The target was a DUF2634 domain-containing protein from Lachnospiraceae. Its binding site combined a helix bearing several polar side chains with loops that supplied many hydrophobic ones.

The target sequence: MTQNVTLKIDETGDLVIGEDGIMETLSGIDTTAQNIRMNLKTGIGDFPLVPSHGTDYEKIFKENTELQDIAEEFRESIYQESAVTMVEDLTATKDGRDMRVSFRAVTAAGDTLESEVTL

The starting design, a helical minibinder of 69 residues: SPRERRNKRIKKELIETFKKLIESGKESEKWQKRLKEALSLVEETPPTSPNFPFLVILLLKLIKRVLNQ

A model of the two together, with the target as the first chain:
């Protein structure tokens, strides 16, 4: 039984196509993990057909926004994935011009996933 | 709900788009296979699925690649 099947993308956001020319797919918890990464990397409004998805980067880049408030914006973005019931150990840190977000998400099914995303 | 009606419309439009691309016969055999796989994914995904908005984004990426090749 295929559940939550989607197309796999790589770290650059490109579709992953195998040597045989077939698009790779994800299912289950791997789909959830990819959807979270998409929410973190997408600004709210970037996709007009799904305008409520993504991260409020205007608020994050507003002058003098503190790291704690930045982390809370990422927490809200992770919670957009309906499978997620709890977000633990969330940190947002700056590394030069990059923002690194680390977290552990717990799903309604009781699975956990840990991720670190460079934004 | 307004969101559900929008997603049903998007699903219908995506299905029609993939069918038109497949029927045009302009794409290589490998791209025909990918388009049929994409059609199956959109047909099998309910518009009420939490996964649907994310799948829409990815399917639009695929359409762009087909049209820009």
């Amino acid at each position: 039984m295929t559940q939550n099947v989607t197309l796999k993308i790589d770290e650059t956001g490109d579709l992953v196509i195998g040597e045989d020319g077939i698009m790779e797919t994800l299912s289950g918890i791997d789909t959830t993990a990819q959807n979270i990464r998409m929410n973190l990397k997408t600004g709210i409004g970037d996709f007009p057909l799904v305008p409520s998805h993504g991260t409020d980067y205007e608020k994050i880049f507003k002058e003098n926004t503190e790291l704690q408030d930045i982390a809370e914006e990422f927490r809200e973005s992770i919670y957009q994935e309906s499978a997620v019931t709890m977000v633990e150990d969330l940190t947002a840190t700056k590394d030069g011009r990059d923002m690194r977000v680390s977290f552990r998400a717990v799903t309604a099914a009781g699975d956990t996933l840990e991720s670190e995303v460079t934004l | 709900s307004p969101r559900e009606r929008r997603n049903k419309r998007i699903k219908k439009e995506l299905i029609e788009t993939f069918k038109k691309l497949i029927e045009s016969g302009k794409e290589s055999e490998k791209w025909q296979k990918r388009l049929k796989e994409a059609l199956s994914l959109v047909e099998e995904t309910p518009p009420t699925s939490p996964n649907f908005p994310f799948l829409v984004i990815l399917l639009l990426k695929l359409i762009k690649r087909v049209l820009n090749q």

Each mutant was made from the baseline, the best design up to that point, and compared with it. All structures and changes in binding were computed, not measured.

The first mutant changed L to Y at position 62, in the binder's third helix, where leucine rested against the target's L15 and M23. The short version: likely far worse binding. The mutant could not be placed on the target with any confidence, so no contacts explained the loss, though tyrosine may have been too large or too polar. Leucine stayed.

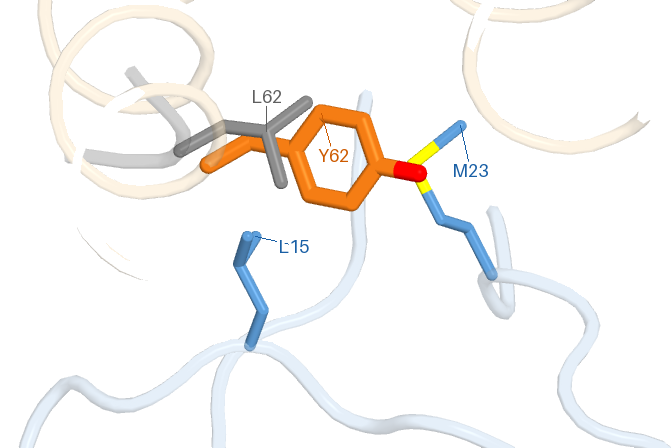
L to Y at position 62, with the old side chain in gray, the new one in orange, and target residues L15 and M23 in blue. Here and below, any dashes link polar atoms that lie close in one sampled model; only those that persist from model to model count as bonds in the text.

The binder's N51, also in helix 3, touched the target's N4 and hydrogen-bonded to its N35 and the backbone of its V5. With N to F at position 51, the binder was predicted to bind far less tightly. No reliable pose emerged. A rigid aromatic ring may simply not have fitted here, and the baseline stood.

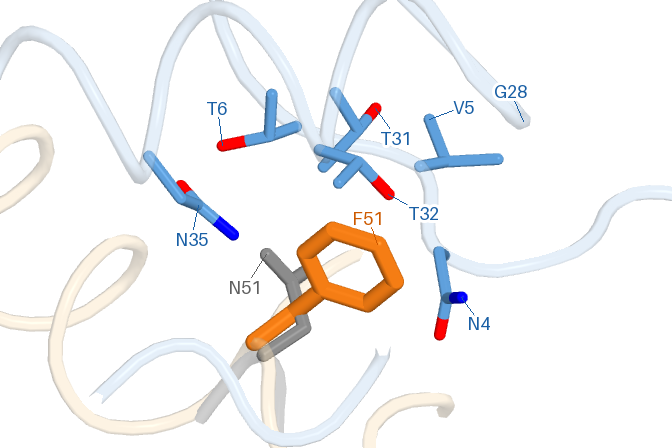
N to F at position 51, laid onto the earlier design's pose, with target residues including N4, V5, T31 and N35.

In helix 2, the binder's E37 lay against the target's M23. Modeling suggested that, on changing E to Q at position 37, the binder gained affinity. Glutamine kept that contact and added a hydrogen bond to the backbone of M23. Its amide can donate a hydrogen bond, which a charged glutamate cannot, and that probably explained the gain. This mutant became the baseline.

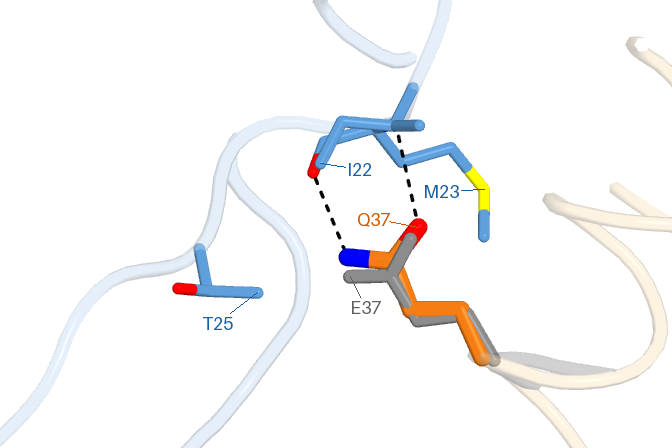
E to Q at position 37, with target residues I22, M23 and T25.

Next came F to N at position 54, in helix 3, where the ring sat among the target's N35, M38, N39 and H53. This substitution improved predicted affinity. Asparagine hydrogen-bonded to N35, N39 and H53, and to the backbone of N35, while still touching M38. A small amide seemed to satisfy polar groups that phenylalanine could only cover. N54 joined Q37 in the baseline.

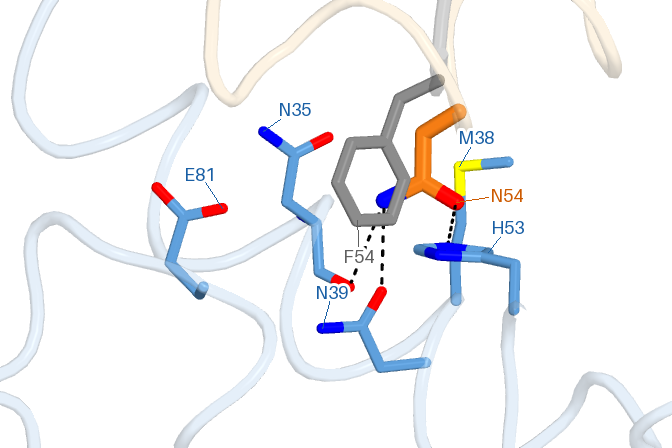
F to N at position 54, with target residues N35, M38, N39, H53 and E81.

One helical turn along, the binder's L58 nestled against the target's L7, I9 and M38. Following L to F at position 58, computed binding was reduced. Phenylalanine reached the same partners, and the binder's L55 now met L7, but its N54 lost close packing with the target's N35. The extra bulk may have shifted the helix, and leucine was retained.

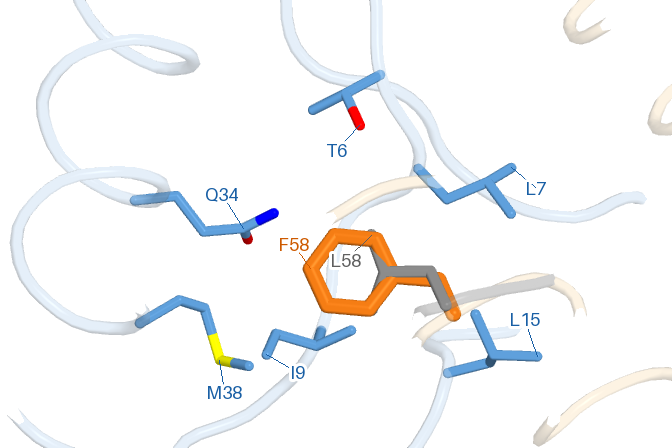
L to F at position 58, with target residues including L7, I9 and M38.

Another helix 3 mutant changed V to A at position 56, where valine touched the target's L49 and V50. In short: likely little change in binding. Alanine met the target's F47 instead, and the binder's L60 also switched from L49 to F47. The target's V50 lost the binder's I57 but gained its R6, while the binder's N54 loosened against the target's H53. These trades may have cancelled out, and the baseline was kept.

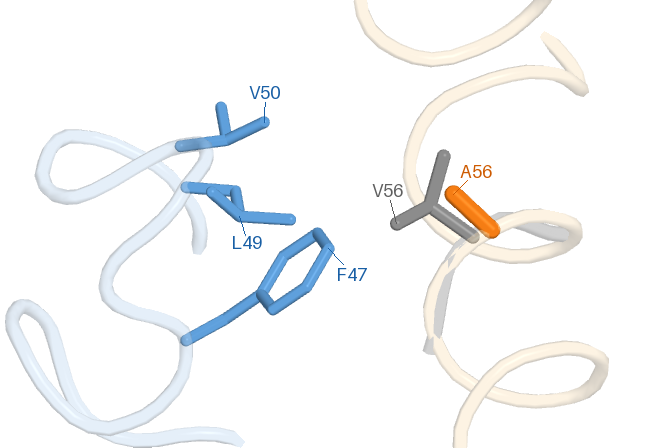
V to A at position 56, with target residues F47, L49 and V50.

Near the start of helix 3, the binder's P53 leaned on the target's H53. With P to F at position 53, the modeled binder appeared to bind less tightly. The ring only grazed H53, and the binder's N54, V56 and I57 all lost some packing, although its S49 gained a hydrogen bond to the target's N4. A large side chain probably disturbed how the helix sat. Proline remained.

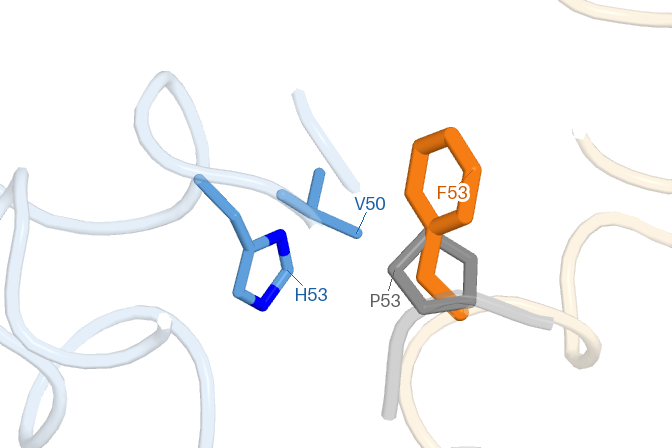
P to F at position 53, with target residues V50 and H53.

The binder's I57, in helix 3, contacted the target's M38, F47 and V50. Modeling suggested that I to K at position 57 cost the binder affinity. Lysine still reached M38 and F47 and hydrogen-bonded to the target's T42, but it let go of V50. Among other shifts, the binder's V56 and L60 lost the target's L49. The new bond probably could not repay the cost of putting a charge in a greasy patch, and isoleucine stayed.

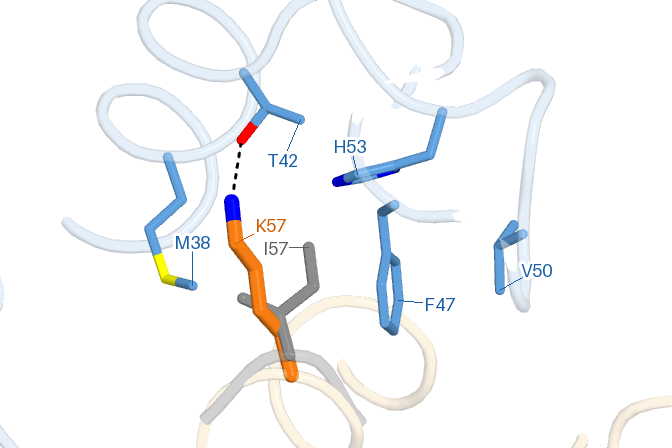
I to K at position 57, with target residues M38, T42, F47, V50 and H53.

Over in helix 1, R to E at position 6 reversed the charge of a residue that only brushed the target's L49 and P51. This left predicted affinity about as it was. Glutamate made no lasting contact with the target, suggesting that the position was too peripheral for its charge to matter much. The substitution was not carried forward.

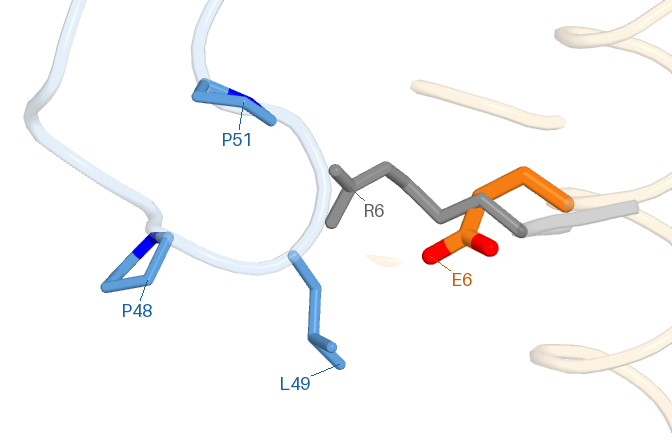
R to E at position 6, with target residues P48, L49 and P51.

Back in helix 3, L to E at position 58 replaced the leucine lying against the target's L7, I9 and M38. Following this substitution, predicted binding was reduced. Glutamate hydrogen-bonded to the target's T6, Q34 and L7 backbone, but lost I9, and the binder's K33 parted from the target's I22. Stripping water from a carboxylate is costly, and the new bonds apparently did not compensate. The baseline kept its leucine.

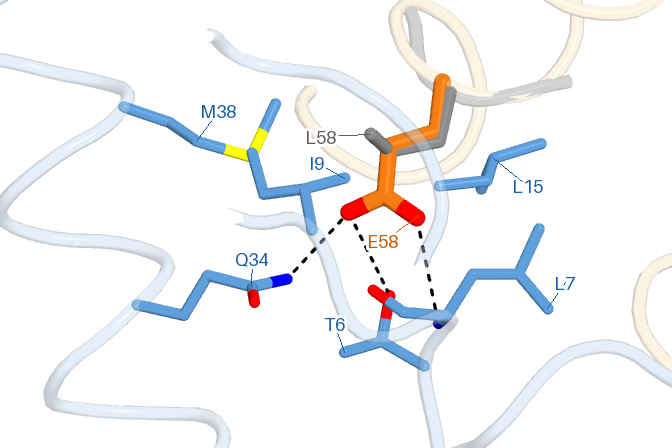
L to E at position 58, with target residues including T6, L7, I9, Q34 and M38.

In helix 2, L to F at position 41 altered a side chain that covered the target's V5, T6 and L7. The short version: likely no real change in binding. Phenylalanine held those contacts and reached the target's T25, while the binder's N51 gained a hydrogen bond to the target's N4. There seemed to be room for a ring but little reward, so the baseline stood.

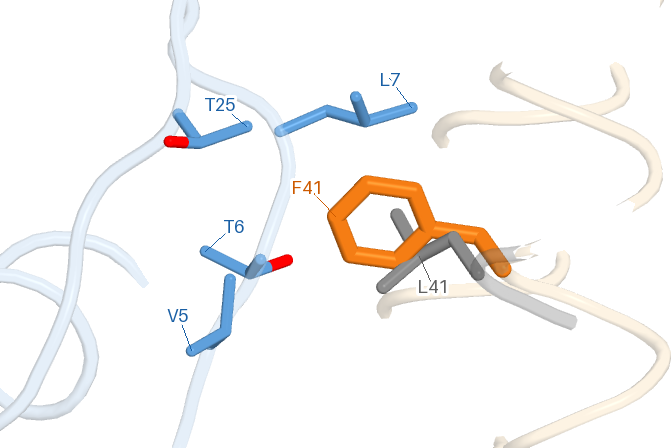
L to F at position 41, with target residues V5, T6, L7 and T25.

Changing V to I at position 56 added a carbon to the side chain beside the target's L49 and V50. With it, the binder was predicted to bind about as tightly. Isoleucine made only glancing contact with V50, which suggested that valine's particular contacts contributed little. Valine remained in the baseline.

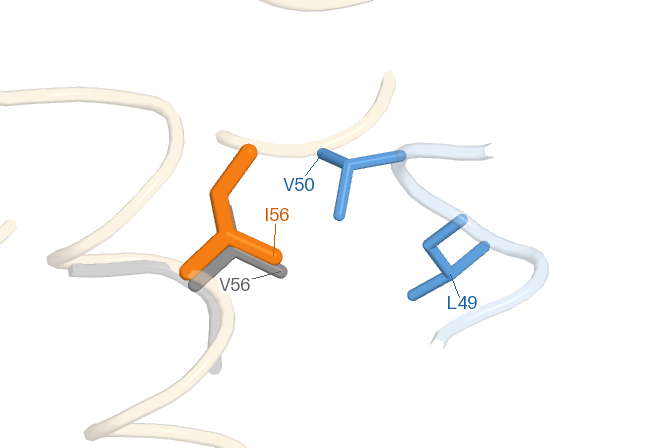
V to I at position 56, with target residues L49 and V50.

Then came L to E at position 41, where leucine lay across the target's V5, T6 and L7. Modeling suggested that the binder lost a great deal of affinity. Glutamate merely skimmed the target's V5, L7 and T25, although the binder's P53 picked up the target's V50. Since phenylalanine had been tolerated, the likely problem was swapping hydrophobic cover for a charge. Leucine stayed.

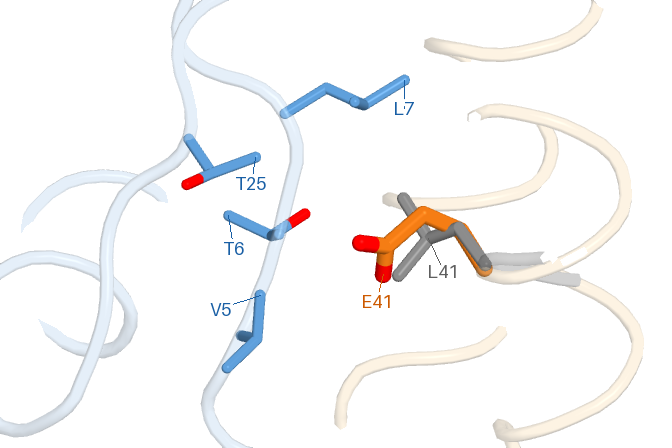
L to E at position 41, with target residues V5, T6, L7 and T25.

In the current baseline, the binder's N51 touched the target's N4 and hydrogen-bonded to its N35. Changing N to L at position 51 left computed affinity essentially as it was. Leucine kept the N4 contact without the hydrogen bond. That bond therefore looked dispensable, pointing to size or shape as phenylalanine's earlier problem, though that mutant came from a different baseline. Asparagine was retained.

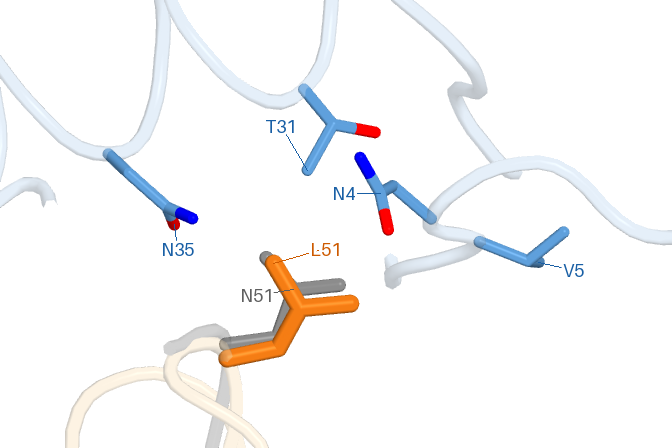
N to L at position 51, with target residues N4, V5, T31 and N35.

From helix 1, the binder's I10 reached the target's L49. Following I to W at position 10, modeled binding was weakened. Tryptophan still touched L49, but the binder's V56 moved from L49 to the target's F47, and its N54 and I57 lost packing against the target's H53 and V50, respectively. The big ring may have nudged the target loop away from helix 3. The baseline was unchanged.

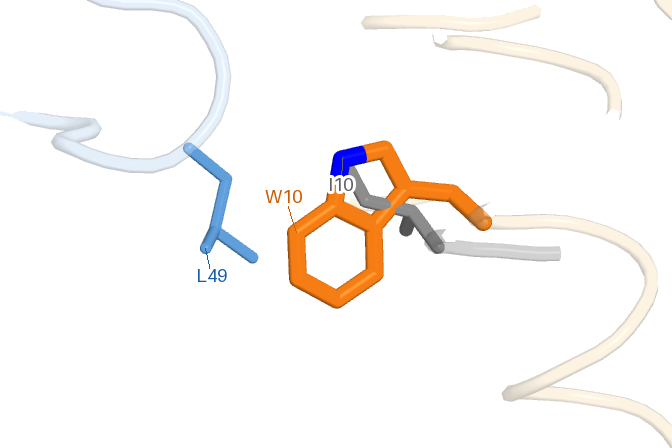
I to W at position 10, with target residue L49.

Changing P to S at position 53 replaced the proline resting on the target's H53. In brief: likely much the same binding. Serine preserved that contact, though the binder's V56 lost the target's L49. Set beside the phenylalanine mutant, this suggested that small size mattered more here than proline's rigidity. Serine was not carried forward.

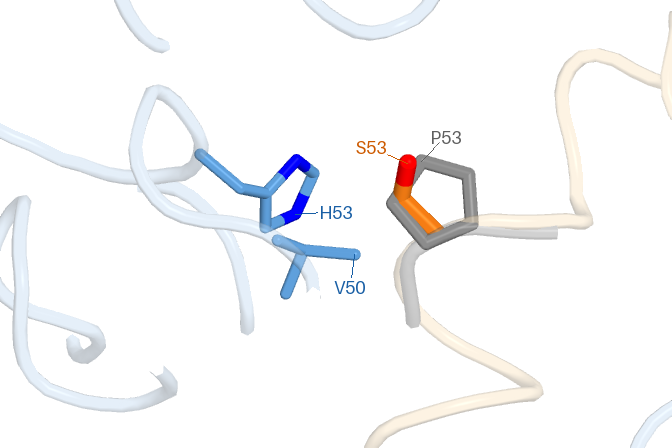
P to S at position 53, with target residues V50 and H53.

The binder's K33, in helix 2, lay alongside the target's I22. With K to L at position 33, the modeled binder appeared to hold on about as tightly. Leucine also touched I22, and the binder's K30 gained a hydrogen bond to the backbone of the target's D20. Lysine's hydrocarbon stem had probably been doing the same job as leucine, and lysine stayed.

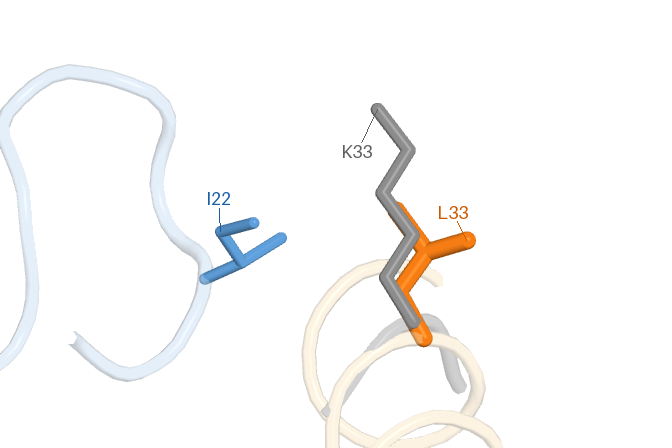
K to L at position 33, with target residue I22.

Changing N to Q at position 54 lengthened the side chain that hydrogen-bonded to the target's N35, N39 and H53. Modeling suggested that the binder lost affinity. Glutamine still lay against the target's N35, M38 and H53, but of the hydrogen bonds only that to N39 survived. The extra carbon probably carried the amide out of alignment with its other partners. Asparagine was kept.

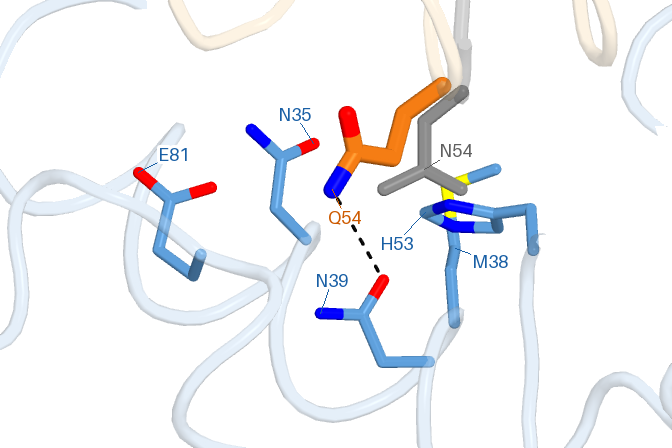
N to Q at position 54, with target residues N35, M38, N39, H53 and E81.

The best design overall combined E to Q at position 37 with F to N at position 54. It was predicted to bind far better than the start, with a confidently modeled interface.

Its sequence: SPRERRNKRIKKELIETFKKLIESGKESEKWQKRLKQALSLVEETPPTSPNFPNLVILLLKLIKRVLNQ

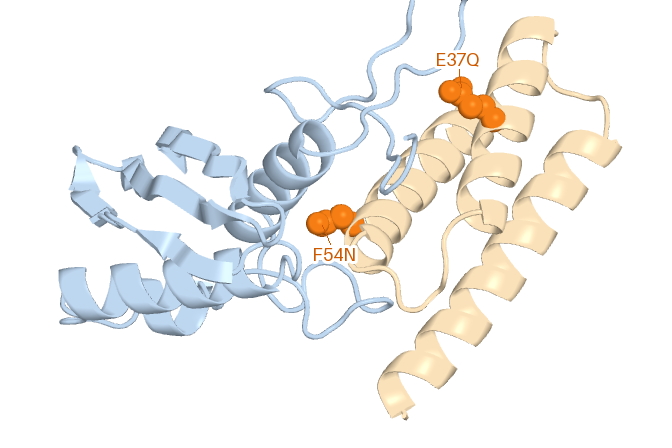
The whole final complex, with the target in pale blue, the binder in pale orange, and the substituted side chains Q37 and N54 as orange spheres.

For this target, the predictions favored well-placed amides amid closely fitting hydrophobic side chains. At binder position 54, asparagine suited the target's N35, N39 and H53 better than either phenylalanine or the longer glutamine. At position 37, glutamine was preferred to glutamate, probably for its bond to the target's M23 backbone.

Around these, the predictions favored isoleucine at binder position 57 against the target's M38, F47 and V50, leucine at 58 against its L7, I9 and M38, and leucine at 62 against its L15 and M23. Position 41 accepted either leucine or phenylalanine over the target's V5 to L7. Position 53 did best with something small, position 51 took asparagine or leucine, and positions 6, 33 and 56 tolerated the substitutions tried. The things to avoid, by these predictions, were charges like those tried at 41, 57 and 58, even when they brought new hydrogen bonds, and bulky aromatic rings at 10, 51, 53, 58 and 62.